# Substitutions in a minibinder against phosphopantetheine adenylyltransferase

The target was phosphopantetheine adenylyltransferase from Eubacteriales.

Target sequence: METKALYAGSFDPITIGHLDLIKRASKLHKELVVGIIRNPNKSAMLLPEERKQLIEKAVAPLKNVSVDIFEGLLADYVNSHGFNVVIRGLRTTSDFDSEIQMAQMNASLFSDNVEIVFLMTDPKFSFVSSSMIKEVHDLGGDVGDLVPKCVLEYLDNKKKENKKKTGR

Starting binder sequence: NERARRRIRDAIGFIKWHIKVLRMVVRKYKNGEAPIERLIRLTRLVIEELENIVRFLEEVIEELEAEQ

Predicted complex (target, then binder):
Amino acid sequence: METKALYAGSFDPITIGHLDLIKRASKLHKELVVGIIRNPNKSAMLLPEERKQLIEKAVAPLKNVSVDIFEGLLADYVNSHGFNVVIRGLRTTSDFDSEIQMAQMNASLFSDNVEIVFLMTDPKFSFVSSSMIKEVHDLGGDVGDLVPKCVLEYLDNKKKENKKKTGR
Amino acid sequence: NERARRRIRDAIGFIKWHIKVLRMVVRKYKNGEAPIERLIRLTRLVIEELENIVRFLEEVIEELEAEQ
Repeated sequence: METKALYAGSFDPITIGHLDLIKRASKLHKELVVGIIRNPNKSAMLLPEERKQLIEKAVAPLKNVSVDIFEGLLADYVNSHGFNVVIRGLRTTSDFDSEIQMAQMNASLFSDNVEIVFLMTDPKFSFVSSSMIKEVHDLGGDVGDLVPKCVLEYLDNKKKENKKKTGR
Repeated sequence: NERARRRIRDAIGFIKWHIKVLRMVVRKYKNGEAPIERLIRLTRLVIEELENIVRFLEEVIEELEAEQ
């Protein structure tokens, strides 16, 4: 069966854990879209367009993966773009009940031919969140093994430029 | 059990990284280099991730005990 899959999230920033899941999902589906959720009222470190460019660089070797930005209801995006599969990552069993409740709510809004599929996050990527990466990097800590190289370089350069603008 | 050893080594690596983060938090506090509210927020994130590591290690122990 040829499937078009969506993996949606904020990716602020994308982590090695996200990238591992994208690589594994790309092997299971004909086409995978990484969907960046735009929320103009949310305070985020990176603009959606910055996130898109970084994710595109990180997934460039994967020929069946594309990146898109969307806003509004997940179900509207899914139904209008021909997706058959919505992929969710699971970190630990502590997320399980909440993820199932959200999946059931979303599934009631999906077209009949859309399935939610859970992929387990590899435990070796499970113990550092995007939120923690943001804070540690901003305070000068080392996050180099936790994000793709292009992301680290971009974050380092952005921090350096911000210091020049505010270091007067 | 080689699988269990690898999982434990991974957990130790992350614990060491979190210790480095906490050492940085202490330095930033002592030197007045960051607002206390940010340092508290980061410390809470470290606690949450350390709790996840504990649960992960408890699962490793349960698997080893089930093989007795």

All structures and outcomes here were predicted by a model, not measured, and real binding may differ.

## Step 1: M24->Q

M24->Q in the binder's first helix was expected to lower affinity sharply relative to the starting design, the initial baseline. Methionine had rested against target V136 and L139, whereas the glutamine variant could not be placed reliably on the target. A polar amide probably suited this hydrophobic patch poorly.

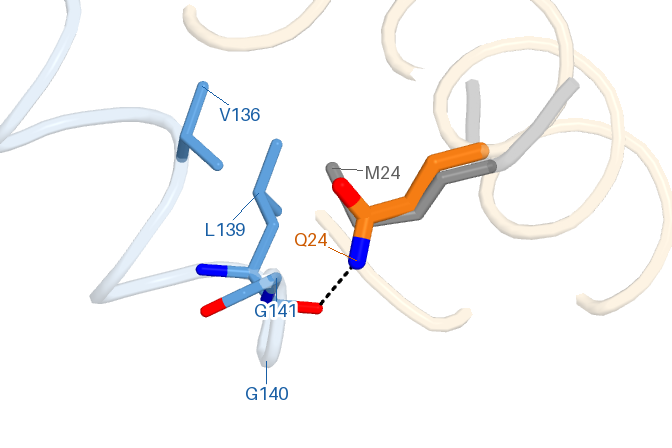
M24->Q is shown near target V136, L139, G140 and G141, with the old side chain gray, the new one orange and target residues blue. These views use one predicted model apiece and draw its polar contacts as dashes; the discussion ignores those that don't recur across predictions.

## Step 2: R41->N

The predicted effect of R41->N on binding, judged against the baseline, was neutral. This second-helix arginine had formed a salt bridge with target E135, while asparagine made no lasting contact. The bridge therefore seemed dispensable, but with nothing gained, R41 stayed.

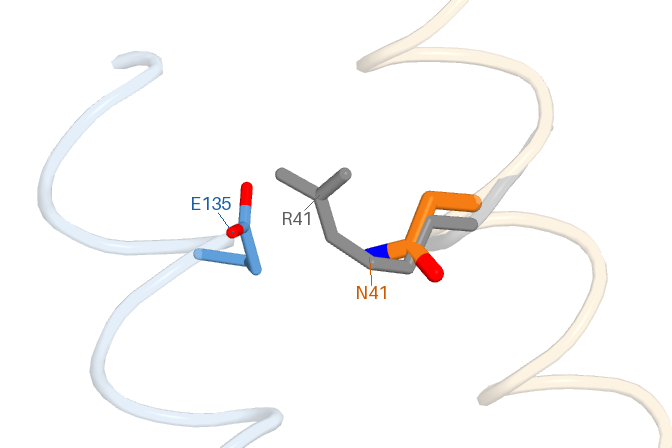
R41->N is shown beside target E135.

## Step 3: M24->W

Variant M24->W behaved in the model as a compromised binder. Where methionine had met target V136 and L139, tryptophan gave no dependable binding arrangement. Hydrophobicity alone appeared insufficient, perhaps because the rigid indole was too bulky.

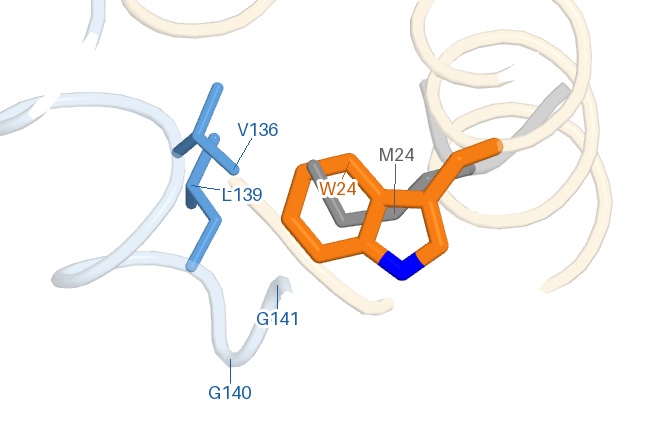
M24->W is shown with target V136, L139, G140 and G141.

## Step 4: R38->Q

When R38->Q was made in the second helix, predicted binding went up. Arginine had formed salt bridges with target E135 and D138. Glutamine hydrogen-bonded to the same residues and kept the contact with target L139. The shorter, neutral amide may have fitted this acidic site more comfortably. The variant became the baseline.

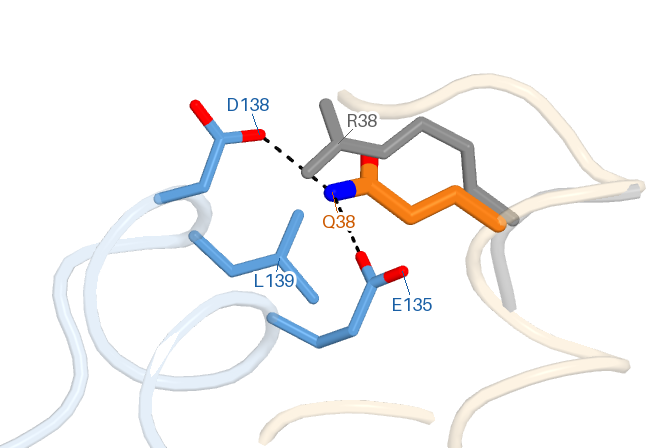
R38->Q is shown with target E135, D138 and L139.

## Step 5: V46->F

The model indicated that V46->F weakened the interface. In the second helix, valine had touched target M132, and phenylalanine also reached target V136. However, binder H18 lost its contacts with target F127 and M132, and binder M24 lost target V136. The large ring probably crowded its neighbors out of position.

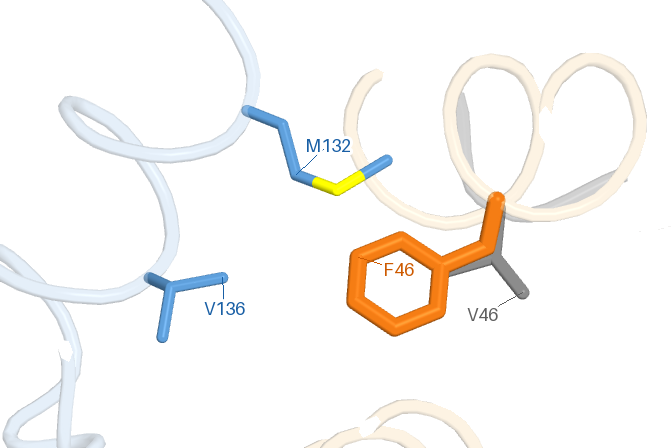
V46->F is shown with target M132 and V136.

## Step 6: R41->P

R41->P was expected to lower affinity for the target. Proline gave up the salt bridge with target E135 and made no stable contact in its place. Asparagine had shed that bridge harmlessly, so the likelier cause was disturbance of the second helix by proline, which lacks a backbone hydrogen-bond donor.

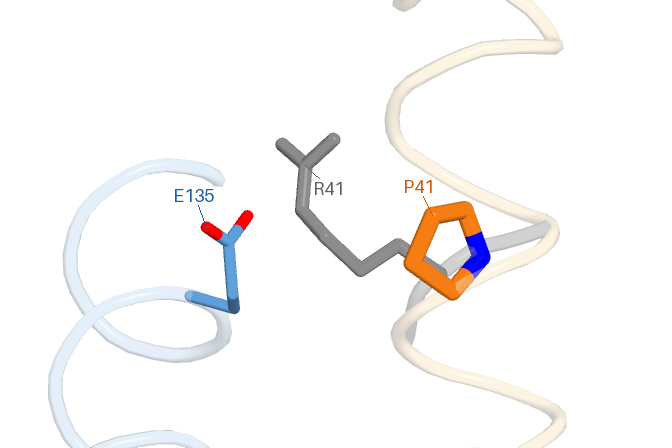
R41->P is shown beside target E135.

## Step 7: H18->L

Judged against the baseline, the computed effect of H18->L was neutral. Leucine preserved this first-helix position's contact with target M132 but lost histidine's hydrogen bond to the backbone of target F127. Binder M24 meanwhile reached target G141. The hydrogen bond was presumably minor or compensated, and H18 was retained.

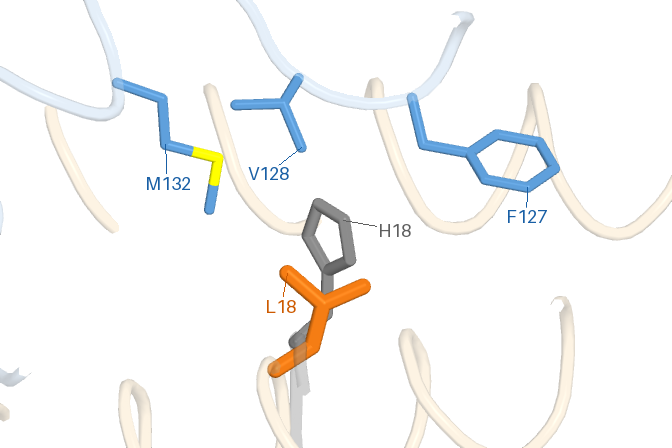
H18->L is shown with target F127, V128 and M132.

## Step 8: K28->Y

Variant K28->Y was modelled as a severely compromised binder. The first-helix lysine had hydrogen-bonded to the backbone of target L139. With tyrosine, the model found no convincing placement for the binder. The ring may have been hard to accommodate, though no reliable contacts were available to show this.

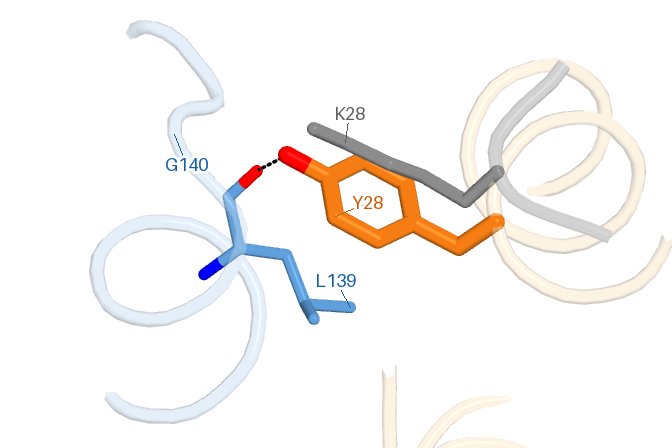
K28->Y is shown with target L139 and G140.

## Step 9: M24->L

With M24->L, predicted binding stayed put. Leucine maintained the contact with target L139 but not the one with target V136. Set beside glutamine and tryptophan, it suggested that a medium-sized, nonaromatic hydrophobic residue suited the site. The baseline kept methionine.

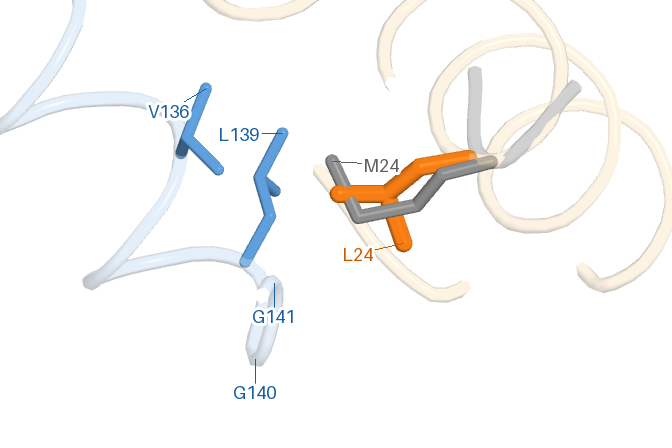
M24->L is shown with target V136, L139, G140 and G141.

## Step 10: V46->T

According to the model, V46->T left the interface about as strong as before. Threonine only grazed target M132, against which valine had rested. Both residues are small and beta-branched, so shape may have mattered more than that contact. V46 remained.

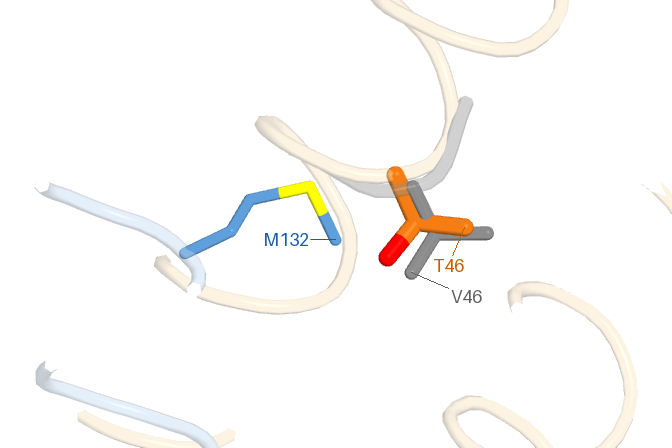
V46->T is shown beside target M132.

## Step 11: D10->N

D10->N in the first helix was expected to leave affinity intact. Aspartate had lain against target K124, close to the like charge of target D122. Asparagine removed that pairing, still touched target K124 and hydrogen-bonded to the backbone of target P123. These changes brought no clear benefit, and the substitution was not kept.

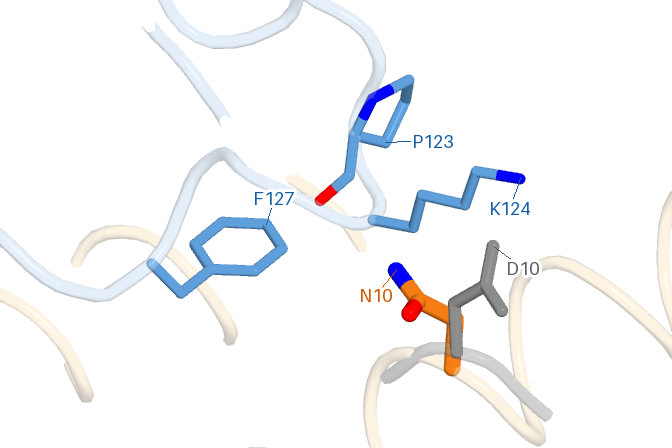
D10->N is shown with target P123, K124 and F127.

## Step 12: Q38->Y

The predicted effect of Q38->Y on binding was a large reduction. Tyrosine still hydrogen-bonded to target D138 and lay against it and target L139, but lost glutamine's bond to target E135. Binder L42 also parted from target V136. New contacts from binder M24, V25 and R41 did not compensate, suggesting that the ring disturbed a fit that the compact amide allowed.

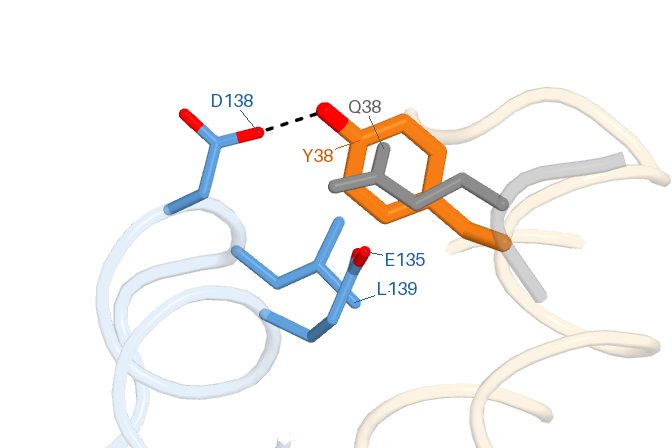
Q38->Y is shown with target E135, D138 and L139.

## Step 13: V46->P

Variant V46->P behaved as a weaker binder in the prediction. Proline touched target M132 as valine had, while binder L45 lost target S131 and binder L42 gained target L139. These shifts were consistent with proline distorting the second helix.

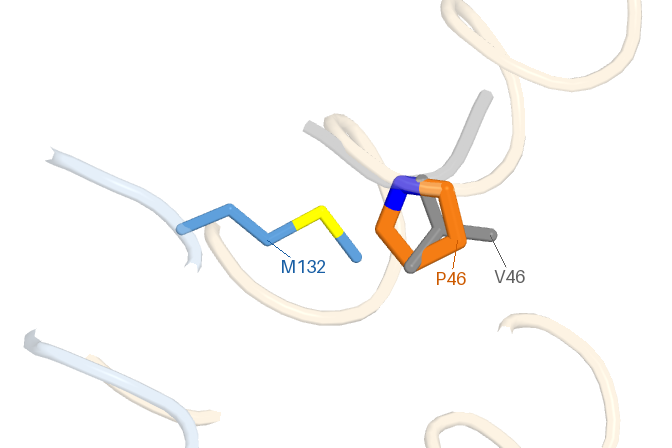
V46->P is shown beside target M132.

## Step 14: W17->Y

When W17->Y was made in the first helix, computed binding rose. Tyrosine retained tryptophan's contacts with target V128, M132 and L146, along with a hydrogen bond to the backbone of target D142, but no longer touched target V136. Binder V21, M24 and R41 gained packing contacts with target M132, G141 and E135, respectively. The smaller ring may have let the helices settle more closely onto the target. Y17 joined Q38 in the baseline.

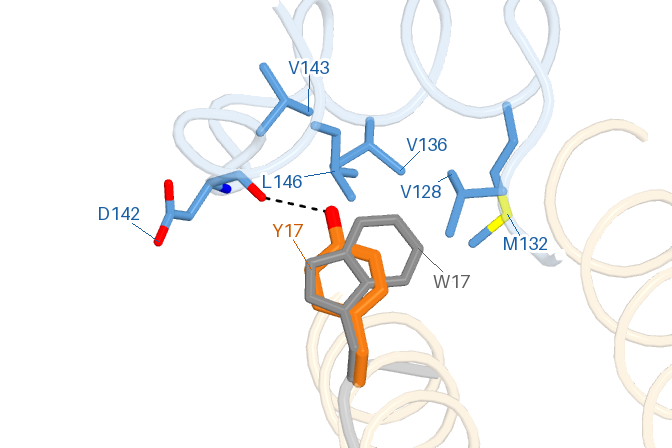
W17->Y is shown with target V128, M132, V136, D142, V143 and L146.

## Step 15: D10->I

The model indicated that D10->I strengthened the interface. Aspartate had touched target K124, whereas isoleucine lay against target P123 as well. Binder E49 also gained contact with target V128. Because removing the charge with asparagine had been neutral on the earlier baseline, the benefit probably came from hydrophobic contact with the target's proline ring and lysine stem. I10 was carried forward.

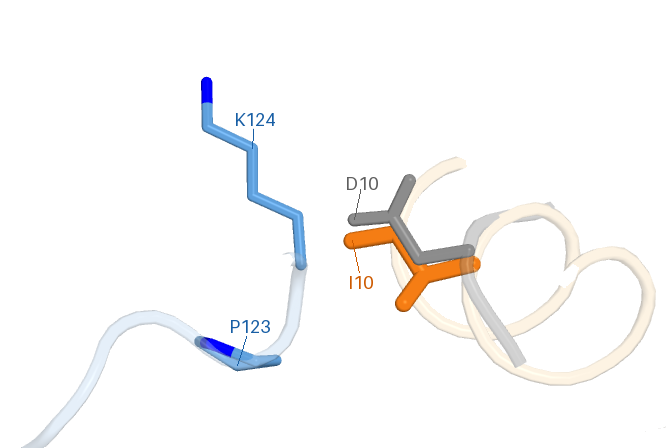
D10->I is shown with target P123 and K124.

## Step 16: M24->Y

M24->Y was expected to lower affinity. Tyrosine hydrogen-bonded to the target backbone at L139, G140 and G141 but gave up methionine's contact with target V136. Despite some gains elsewhere, binder Y17 lost both its bond to target D142 and its contact with target L146. An aromatic ring again seemed to fit poorly here, making its bonds at a neighbor's expense.

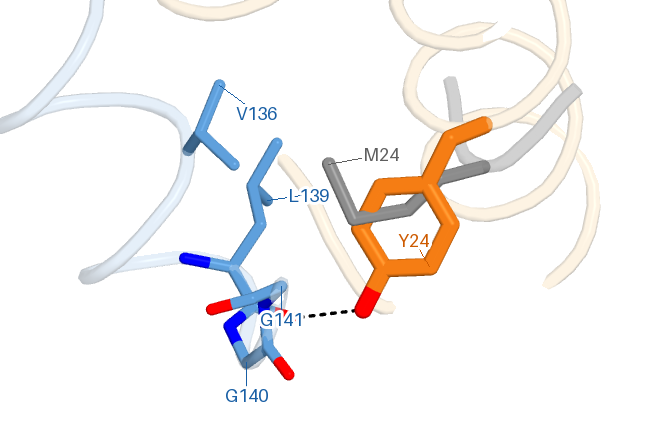
M24->Y is shown with target V136, L139, G140 and G141.

## Step 17: K28->L

The modelled effect of K28->L on binding was neutral. Leucine still touched target L139, without lysine's hydrogen bond to its backbone, and binder F56 lost target T92. That bond thus appeared optional, pointing to ring size or shape as tyrosine's earlier difficulty at this position. The baseline kept K28.

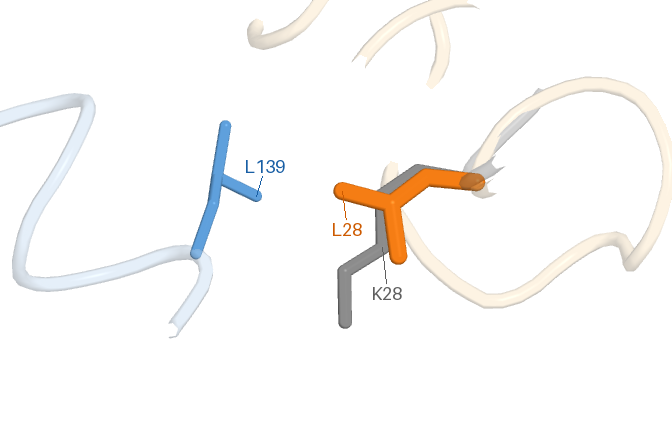
K28->L is shown beside target L139.

## Step 18: F56->I

Variant F56->I was predicted to be a poorer binder. The second-helix phenylalanine had spanned target T92, P123 and F127, and isoleucine no longer reached P123. New hydrogen bonds from binder E59 to target T93, and packing of binder H18 against target F127, did not make up the difference. The broad ring probably covered these target loops better.

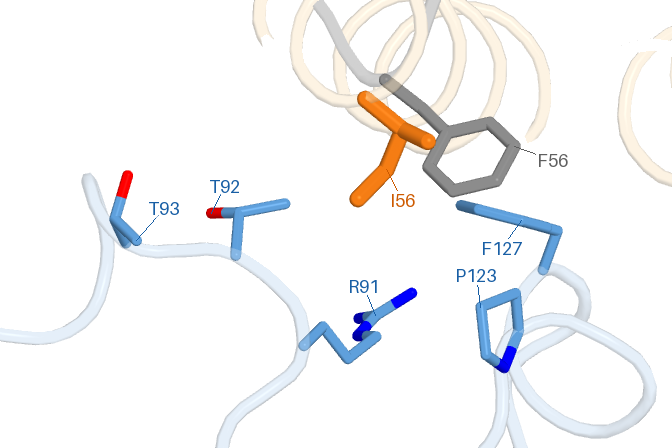
F56->I is shown with target R91, T92, T93, P123 and F127.

## Step 19: Q38->M

With Q38->M, predicted binding went down. Methionine stayed against target L139, which binder V25 now also touched, but glutamine's hydrogen bonds to target E135 and D138 disappeared. Since the side chains are similar in size, the missing polar contacts were the likely cause.

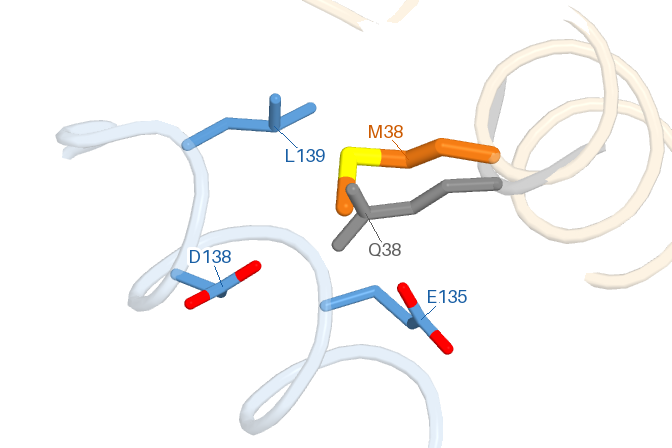
Q38->M is shown with target E135, D138 and L139.

## The best design and what the predictions favored

The best design combined D10->I, W17->Y and R38->Q. Its predicted binding was far better than that of the start, and its interface was modelled with confidence.

Final binder sequence: NERARRRIRIAIGFIKYHIKVLRMVVRKYKNGEAPIEQLIRLTRLVIEELENIVRFLEEVIEELEAEQ

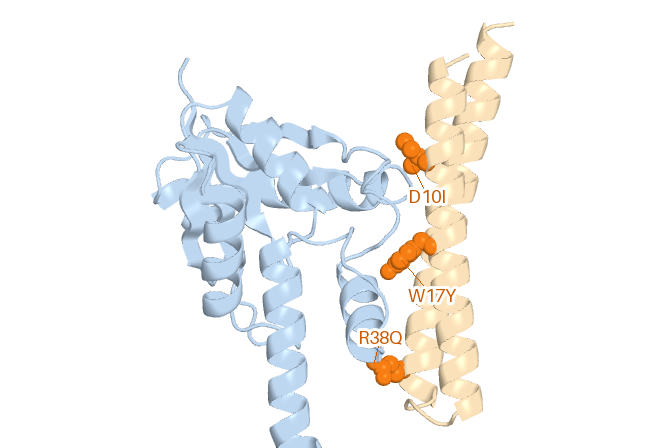
The final complex is shown with the target pale blue, the binder pale orange and the side chains that differ from the start as orange spheres.

On the binder's first helix, the predictions favored hydrophobic isoleucine at position 10 against target P123 and K124, and tyrosine over tryptophan at 17 beside target V128, M132 and L146. At 24, methionine or leucine suited the patch around target L139. On the second helix, they favored a compact hydrogen-bonding amide at 38 facing target E135 and D138, a small beta-branched residue at 46 near target M132, and phenylalanine over isoleucine at 56 across target P123 and F127.

Binder F14, V21, L42, L45 and I53 supplied further hydrophobic contact, and binder E49 formed a salt bridge with target R91, although none was varied. The polar contacts of binder H18, K28 and R41 appeared individually dispensable. The predictions disfavored the aromatic rings tried at binder positions 24, 28, 38 and 46, glutamine at 24, methionine at 38, and proline within the second helix.